Side-chain substitutions in a minibinder against a Pit accessory protein

The target is a Pit accessory protein from Euryarchaeota: MRIRDLILPEDRVFFTLFVEMADNISEAATTLNEITHELPGGTEKAHRVRQIEHHGDEITRKVFEHLDESLITPLEPEEIARLAPVLDDVLDRLDWVTHQLCNYGIPETNDVLKEYSYLILLASAEISLATKNLAALTQPEEVRSHVTEISRLYNLSTELLSRAILELFKTKDLLMIIKLKDIYEGMAKVMEKCNDVGHALGDIAKAHA

The starting binder has 74 residues: NPGLTPGERARNARIQAAAKKDVRDAVAEWSYYKDKRDNTPEGDDKHAEYVRQVAETRQDFGDAIDGWAVAAAA

Folding the sequences together gives this model.
């Protein structure tokens, strides 16, 4: 039992901040999913995602302020320093996708948008569960289980992207092809960042098994 | 490190402190450009520059973390 695991109330602040970030990611992913079911529209919800992203930026700054002030931390300082920005990267890419989806003026939703947003929603839920299990400091196998599921969802998303792009190029509206290709690739980038979070969480779980 | 002289330990402590400051500076720079990007309309010609700066400072931040990890292991 390490002395830092017992002593400082500040030790729990990092886990609180990480769980708050994971909850922000889940809220943004839920909002994206709602937008994909109500197109055309969604501008007010996209503004909500921007506010969530601003809150996420604040959480990230707080992590580094506390890290600078802390003598003993519950994880290695570099583990904390690596996890915070990869969580923020997911939120940043969610913000981009929700704004472009609304700004491009997509006139109707489609099954690809709905399926992609659902994969993102599922990945965000796994990030939240993995982060909460990490915060409990009790079950590295549970963290790895959620990380494995994030990787599976990411692989499904790469298969979806490939199929979606092929079908898109069979259509004739060039402007719509450009817009939807950007959006699909943006959603794929969200999943890539989710997978990066999975790797960071998995590395921490392995180091502390 | 018990295998080091007091002078070597002092030098290593200075290196570690400098690496930690580099991480703090890098996160501040990255946060600055995210704020600029988010408060600049996408149609503004500066928005694309802020997007590039976010990517560059994000990379610099990752590099600073790597440097801190190396300094901490010394």
């Amino acid at each position: 039992m390490r002395i830092r695991d017992l002593i400082l109330p500040e030790d729990r602040v990092f886990f609180t901040l990480f769980v708050e970030m994971a909850d922000n990611i889940s809220e943004a992913a839920t909002t994206l999913n709602e937008i994909t079911h109500e197109l055309p529209g969604g501008t007010e919800k996209a503004h909500r995602v921007r506010q969530i992203e601003h809150h996420g930026d604040e959480i990230t700054r707080k992590v580094f302020e506390h890290l600078d002030e802390s003598l003993i931390t519950p994880l290695e300082p570099e583990e904390i320093a690596r996890l915070a920005p990869v969580l923020d990267d997911v939120l940043d890419r969610l913000d981009w996708v929700t704004h472009q989806l609304c700004n491009y003026g997509i006139p109707e939703t489609n099954d690809v948008l709905k399926e992609y947003s659902y994969l993102i929603l599922l990945a965000s839920a796994e990030i939240s569960l993995a982060t909460k299990n990490l915060a409990a400091l009790t079950q590295p196998e549970e963290v790895r289980s959620h990380v494995t599921e994030i990787s599976r969802l990411y692989n499904l998303s790469t298969e979806l992207l490939s199929r979606a792009i092929l079908e898109l190029f069979k259509t004739k509206d060039l402007l719509m092809i450009i817009k939807l290709k950007d959006i699909y690739e943006g959603m794929a980038k969200v999943m890539e960042k989710c997978n990066d979070v999975g790797h960071a969480l998995g590395d921490i779980a392995k180091a502390h098994a | 490190n018990p295998g080091l002289t007091p002078g070597e330990r002092a030098r290593n402590a200075r290196i570690q402190a400098a690496a930690k400051k580099d991480v703090r500076d890098a996160v501040a720079e990255w946060s600055y450009y995210k704020d600029k990007r988010d408060n600049t309309p996408e149609g503004d010609d500066k928005h694309a520059e802020y997007v590039r700066q976010v990517a560059e400072t994000r990379q610099d931040f990752g590099d600073a973390i790597d440097g801190w990890a190396v300094a901490a292991a010394a």

The site is largely helical. Target Phe64, Leu67, Pro77, Ala81 and Pro85 offer a nonpolar surface beside an acidic region comprising Glu53, Asp57, Asp88, Asp89 and Asp92. The binder lays two helices across both.

The structures described here are computed, and every outcome is inferred from them without experimental measurement. Each mutant is compared with the parent sequence, meaning the best design up to that point.

1. S31M, in helix 1, ranks higher than the starting design. Ser31 touches only target Arg61, whereas methionine also lies against Asp57 and Thr60. The longer, flexible side chain probably fills space that serine leaves open. Met31 enters the parent sequence.

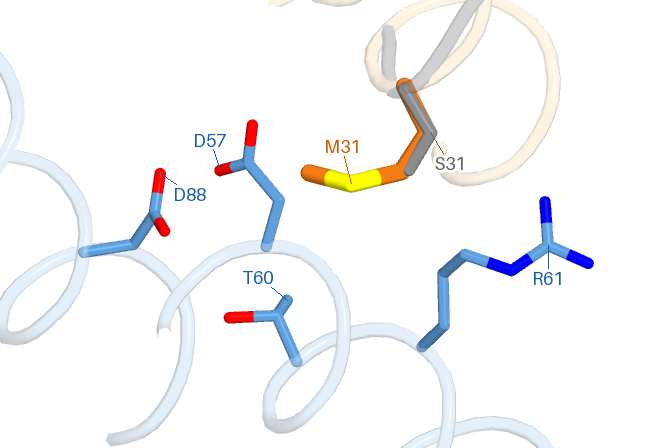
S31M, with the old side chain gray, the new one orange, and target Asp57, Thr60, Arg61 and Asp88 blue. These views use one predicted model apiece and draw its polar contacts as dashes; only those that persist from model to model count as bonds in the text.

2. W30H/R37Y, both in helix 1, is predicted to diminish binding greatly. Trp30 rests on target Pro85 and Asp88, but histidine finds no stable partner. Tyr37 trades arginine's salt bridges to target Glu53 and Asp92 for glancing contact with Arg50, Asp95 and Trp96. Either loss could matter, and neither substitution is kept.

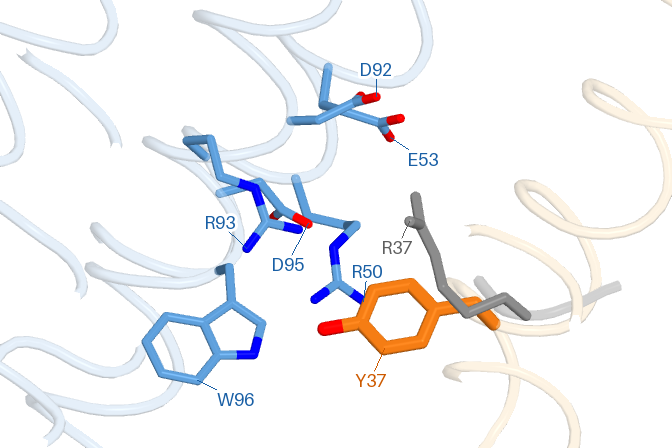
R37Y with target Arg50, Glu53, Asp92, Asp95 and Trp96.

3. F61L, in helix 2, is expected to enhance affinity. Leucine gives up contact with target Phe64 but stays on Pro85, while binder Trp30 gains target Thr60 and binder Lys20 engages target Asp68. The smaller side chain may let helix 1 settle more closely. Leu61 is carried forward.

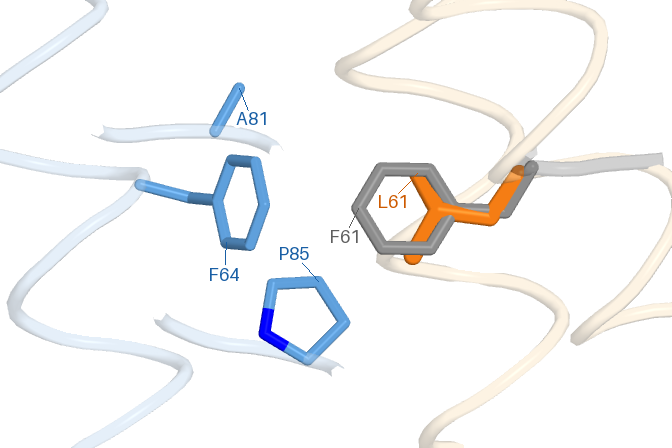
F61L beside target Phe64, Ala81 and Pro85.

4. M31R/D38Y, in helix 1, ranks level with the parent sequence. Arg31 hydrogen-bonds to the backbone of target Asp57 but brings positive charge near Arg61. Tyr38 removes a carboxylate from acidic surroundings and replaces a hydrogen bond to target His54 with packing against Arg50 and His54. Gains and costs may cancel, and the pair is not adopted.

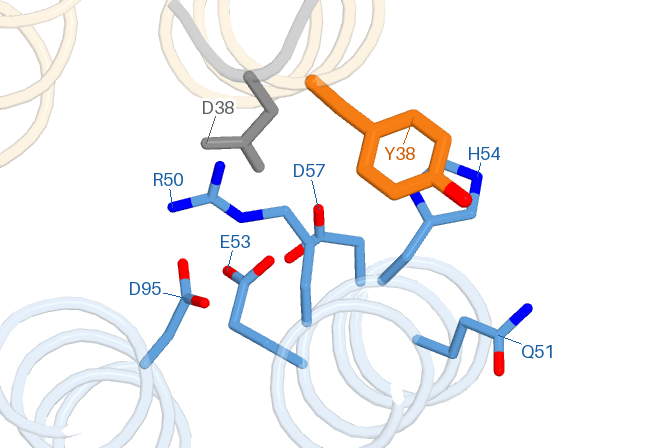
D38Y among target Arg50, Glu53, His54, Asp57 and Asp95.

5. E42T, in the loop between the helices, leaves predicted binding essentially unchanged. Glu42 hydrogen-bonds to target His99, Gln100 and Asn103, whereas threonine only grazes Asn103. These bonds may be worth little because water competes for the same groups. Glu42 stays.

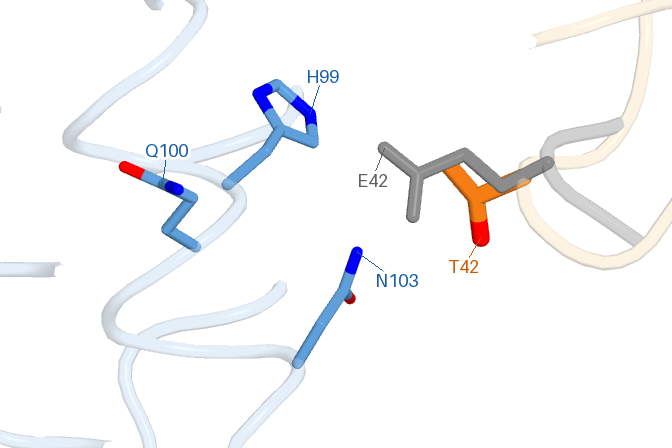
E42T near target His99, Gln100 and Asn103.

6. R24H, in helix 1, makes no appreciable difference to the ranking. Histidine loses the salt bridge to target Asp68 but still touches that residue and adds Phe64. The new packing plausibly offsets the lost charge pair. The parent sequence stands.

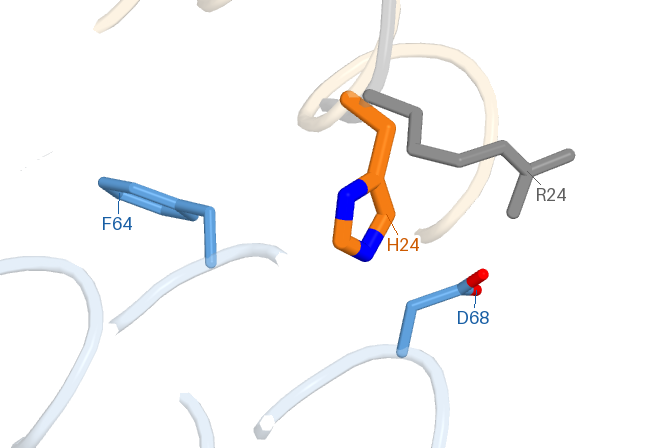
R24H with target Phe64 and Asp68.

7. I65F, in helix 2, is expected to reduce affinity sharply and is rejected. Isoleucine sits against target Ala81 and Arg82, while phenylalanine lies on Glu78 and Arg82. On the other helix, binder Lys20 loses target Asp68 and binder Val23 loses target Phe64, suggesting that the bulky ring disturbs the wider fit.

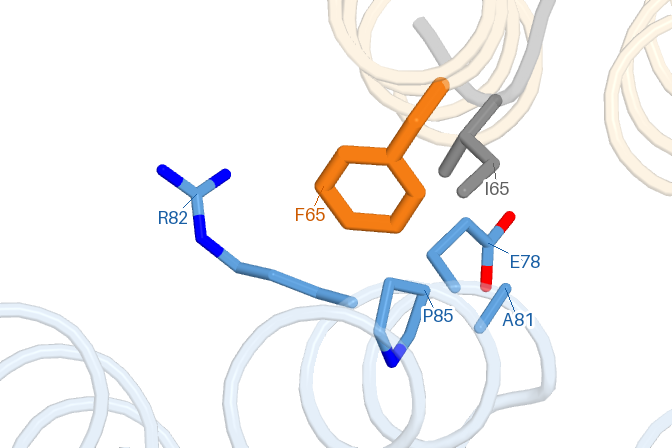
I65F against target Glu78, Ala81, Arg82 and Pro85.

8. L61I ranks lower, so leucine remains. The isomer scarcely reaches target Pro85, and binder Arg24, Trp30 and Lys34 lose packing against target Asp68, Thr60 and Asp57, respectively. Isoleucine branches closer to the backbone than leucine does, so shape appears to matter here as well as size.

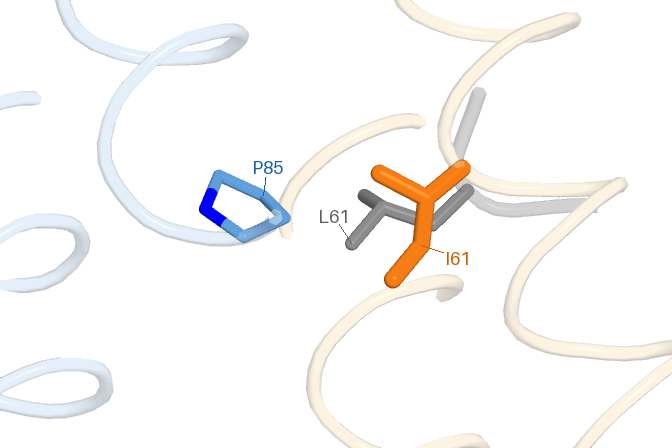
L61I next to target Pro85.

9. I65V is predicted to bind about as well as the parent sequence, which is retained. Valine preserves the contacts with target Ala81 and Arg82 and adds Glu78. Taken with I65F, this suggests a position suited to compact aliphatic side chains, with little room for a ring.

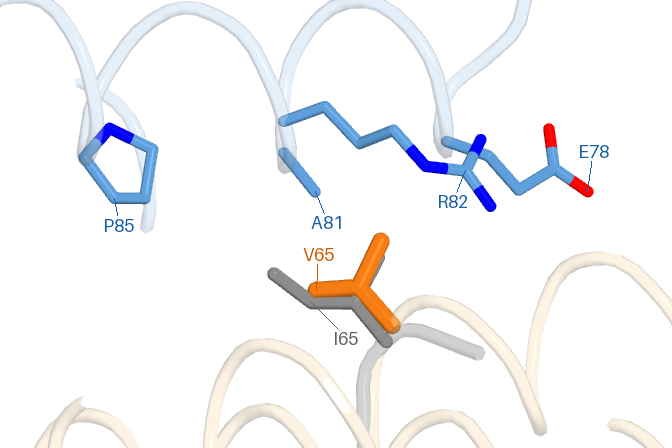
I65V against target Glu78, Ala81, Arg82 and Pro85.

10. E42R has little effect on expected affinity and is not kept. In place of glutamate's hydrogen bonds, arginine bonds to the backbone of target Trp96 and lies against Trp96 and His99. Binder His47 and Val51 also reach target Trp96. The contacts do not explain why this extra packing brings no gain.

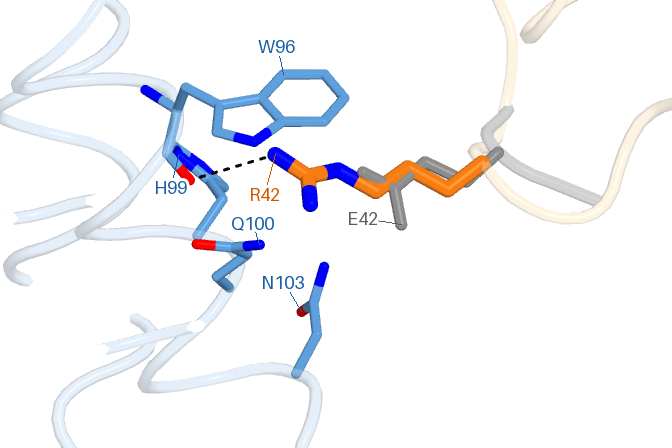
E42R with target Trp96, His99, Gln100 and Asn103.

11. W30I ranks far lower and is discarded. Tryptophan spans target Thr60, Pro85 and Asp88, but isoleucine makes no lasting contact, probably because it lacks the reach of the indole ring. Binder Arg58 also leaves target Pro85, and its new salt bridges to Asp88 and Asp92 do not compensate. Replacing Trp30 alone is thus enough for a large predicted loss.

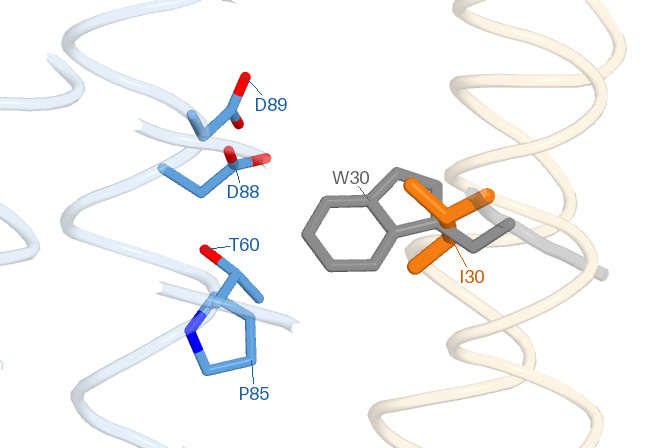
W30I beside target Thr60, Pro85, Asp88 and Asp89.

12. E42D is neutral in the ranking, and the parent sequence is unchanged. Aspartate keeps the charge but, being shorter, only brushes target Gln100 and Asn103. As with threonine and arginine, giving up glutamate's hydrogen bonds seems to cost little.

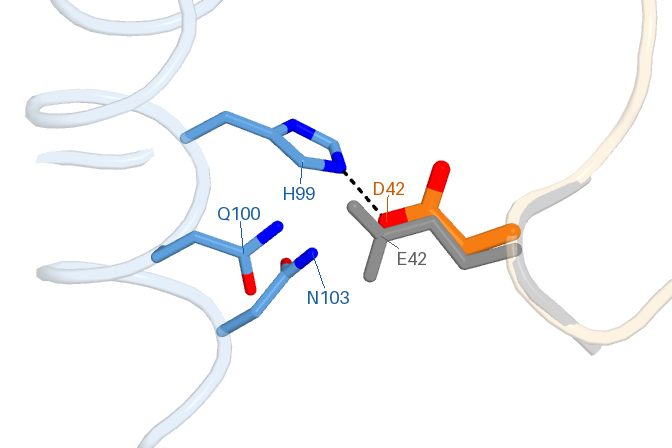
E42D near target His99, Gln100 and Asn103.

13. V27L, in helix 1, is expected to leave affinity much as it is. Both side chains rest on target Phe64, so the added carbon finds no new partner. Binder Arg24 loses its salt bridge to target Asp68 and binder Trp30 loses target Thr60, without an evident net penalty. Val27 stays.

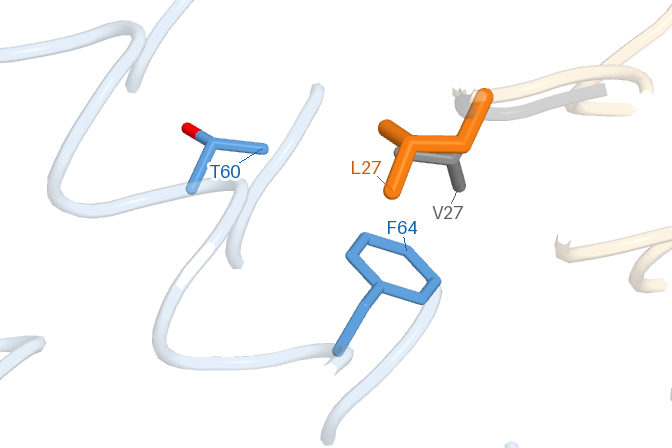
V27L with target Thr60 and Phe64.

14. R58Y, in helix 2, is predicted to diminish binding severely. Arg58 lies along target Pro85 and forms a salt bridge with Asp89. With tyrosine, the binder adopts a different orientation, in which the new ring only skims target Leu67 and Pro77. Arginine, which is retained, probably helps position the helix against the acidic region.

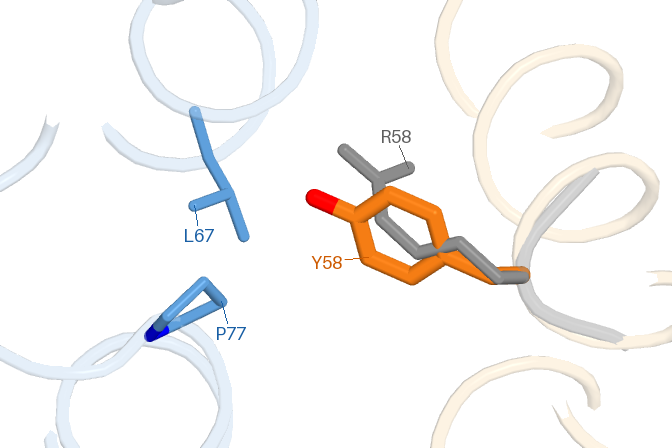
R58Y with target Leu67 and Pro77, the old binder superimposed on the new pose.

15. W68L, late in helix 2, ranks alongside the parent sequence and is not adopted. Tryptophan covers target Leu67, Pro77 and Ala81, while leucine meets Pro77 and Glu78, and binder Lys20 releases target Asp68. A smaller nonpolar group apparently suffices here, so extensive contact need not make a residue indispensable.

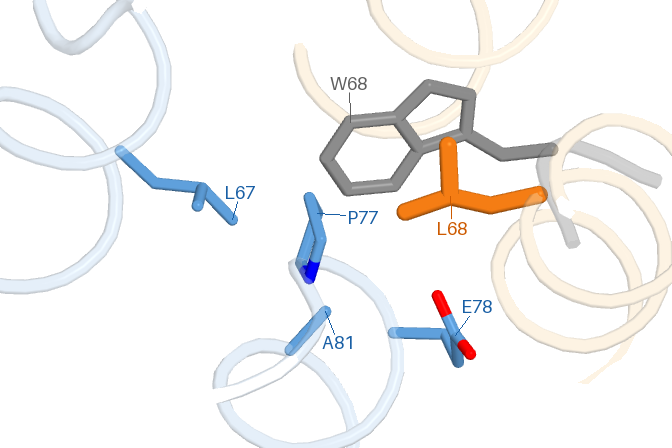
W68L among target Leu67, Pro77, Glu78 and Ala81.

16. R24M/A72L, with a substitution in each helix, is predicted to boost binding. Met24 gives up arginine's salt bridge to target Asp68 but packs against Phe64, Leu67 and Asp68, and binder Lys20 takes over the charge pairing. Leu72 reaches target Pro77, where alanine has no consistent contact. Broader nonpolar coverage is the likely cause, though neither substitution can be credited alone. Both join the parent sequence.

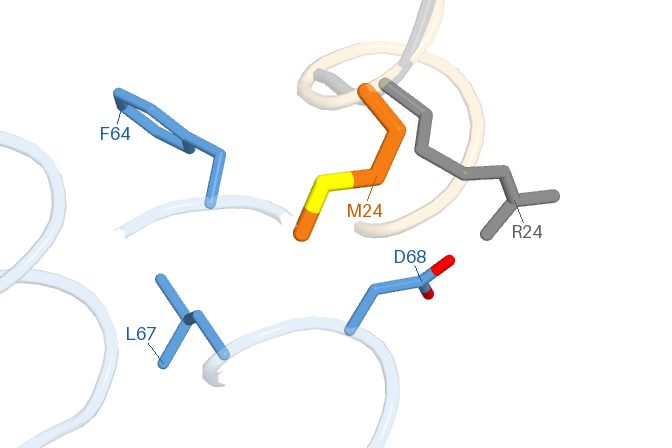
R24M against target Phe64, Leu67 and Asp68.

17. K34N, in helix 1, ranks about the same as this new parent sequence and is not kept. Lysine forms salt bridges with target Glu53, Asp57 and Asp88, whereas asparagine hardly reaches the acidic surface. Binder Asp35 gains a salt bridge to target Arg61, which may compensate, although it also approaches the like-charged Asp57.

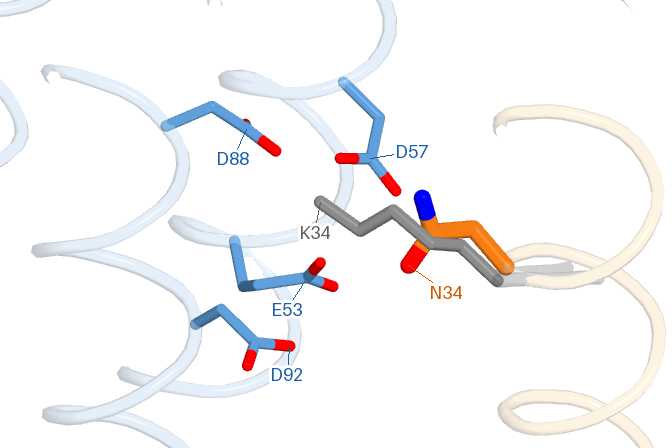
K34N facing target Glu53, Asp57, Asp88 and Asp92.

The best design, R24M/S31M/F61L/A72L, ranks far higher than the start, and its interface is predicted with confidence: NPGLTPGERARNARIQAAAKKDVMDAVAEWMYYKDKRDNTPEGDDKHAEYVRQVAETRQDLGDAIDGWAVALAA

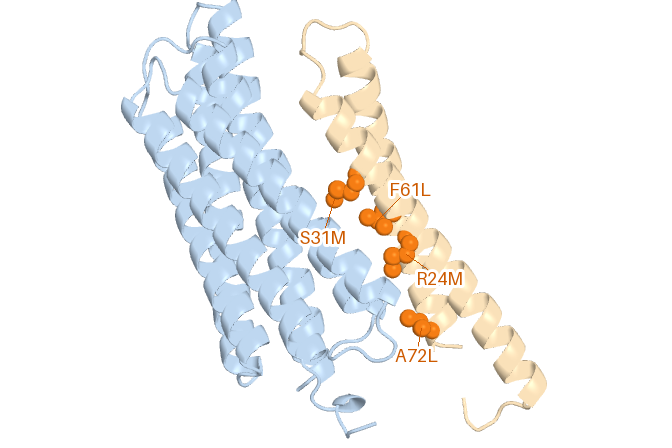
The final complex, with the target pale blue, the binder pale orange, and side chains that differ from the start as orange spheres.

Against this target, the predictions favor broad nonpolar coverage by side chains that fit closely. Binder position 30 is best served by tryptophan, spanning target Thr60, Pro85 and Asp88, and position 58 by arginine, pairing with target Asp89. Leucine is preferred at binder position 61, and isoleucine or valine at 65. Methionine at 31 extends the packing, as does the combination of methionine at 24 and leucine at 72.

Positive side chains complement the target's acidic region, but their salt bridges seem unequal in value: binder Lys34 can give way to asparagine, and the role of Arg37 is not isolated. Binder loop position 42 tolerates varied polar residues, and positions 27 and 68 accept leucine. The predictions argue against shrinking binder Trp30, placing tyrosine at 58 or phenylalanine at 65, and using isoleucine or phenylalanine at 61.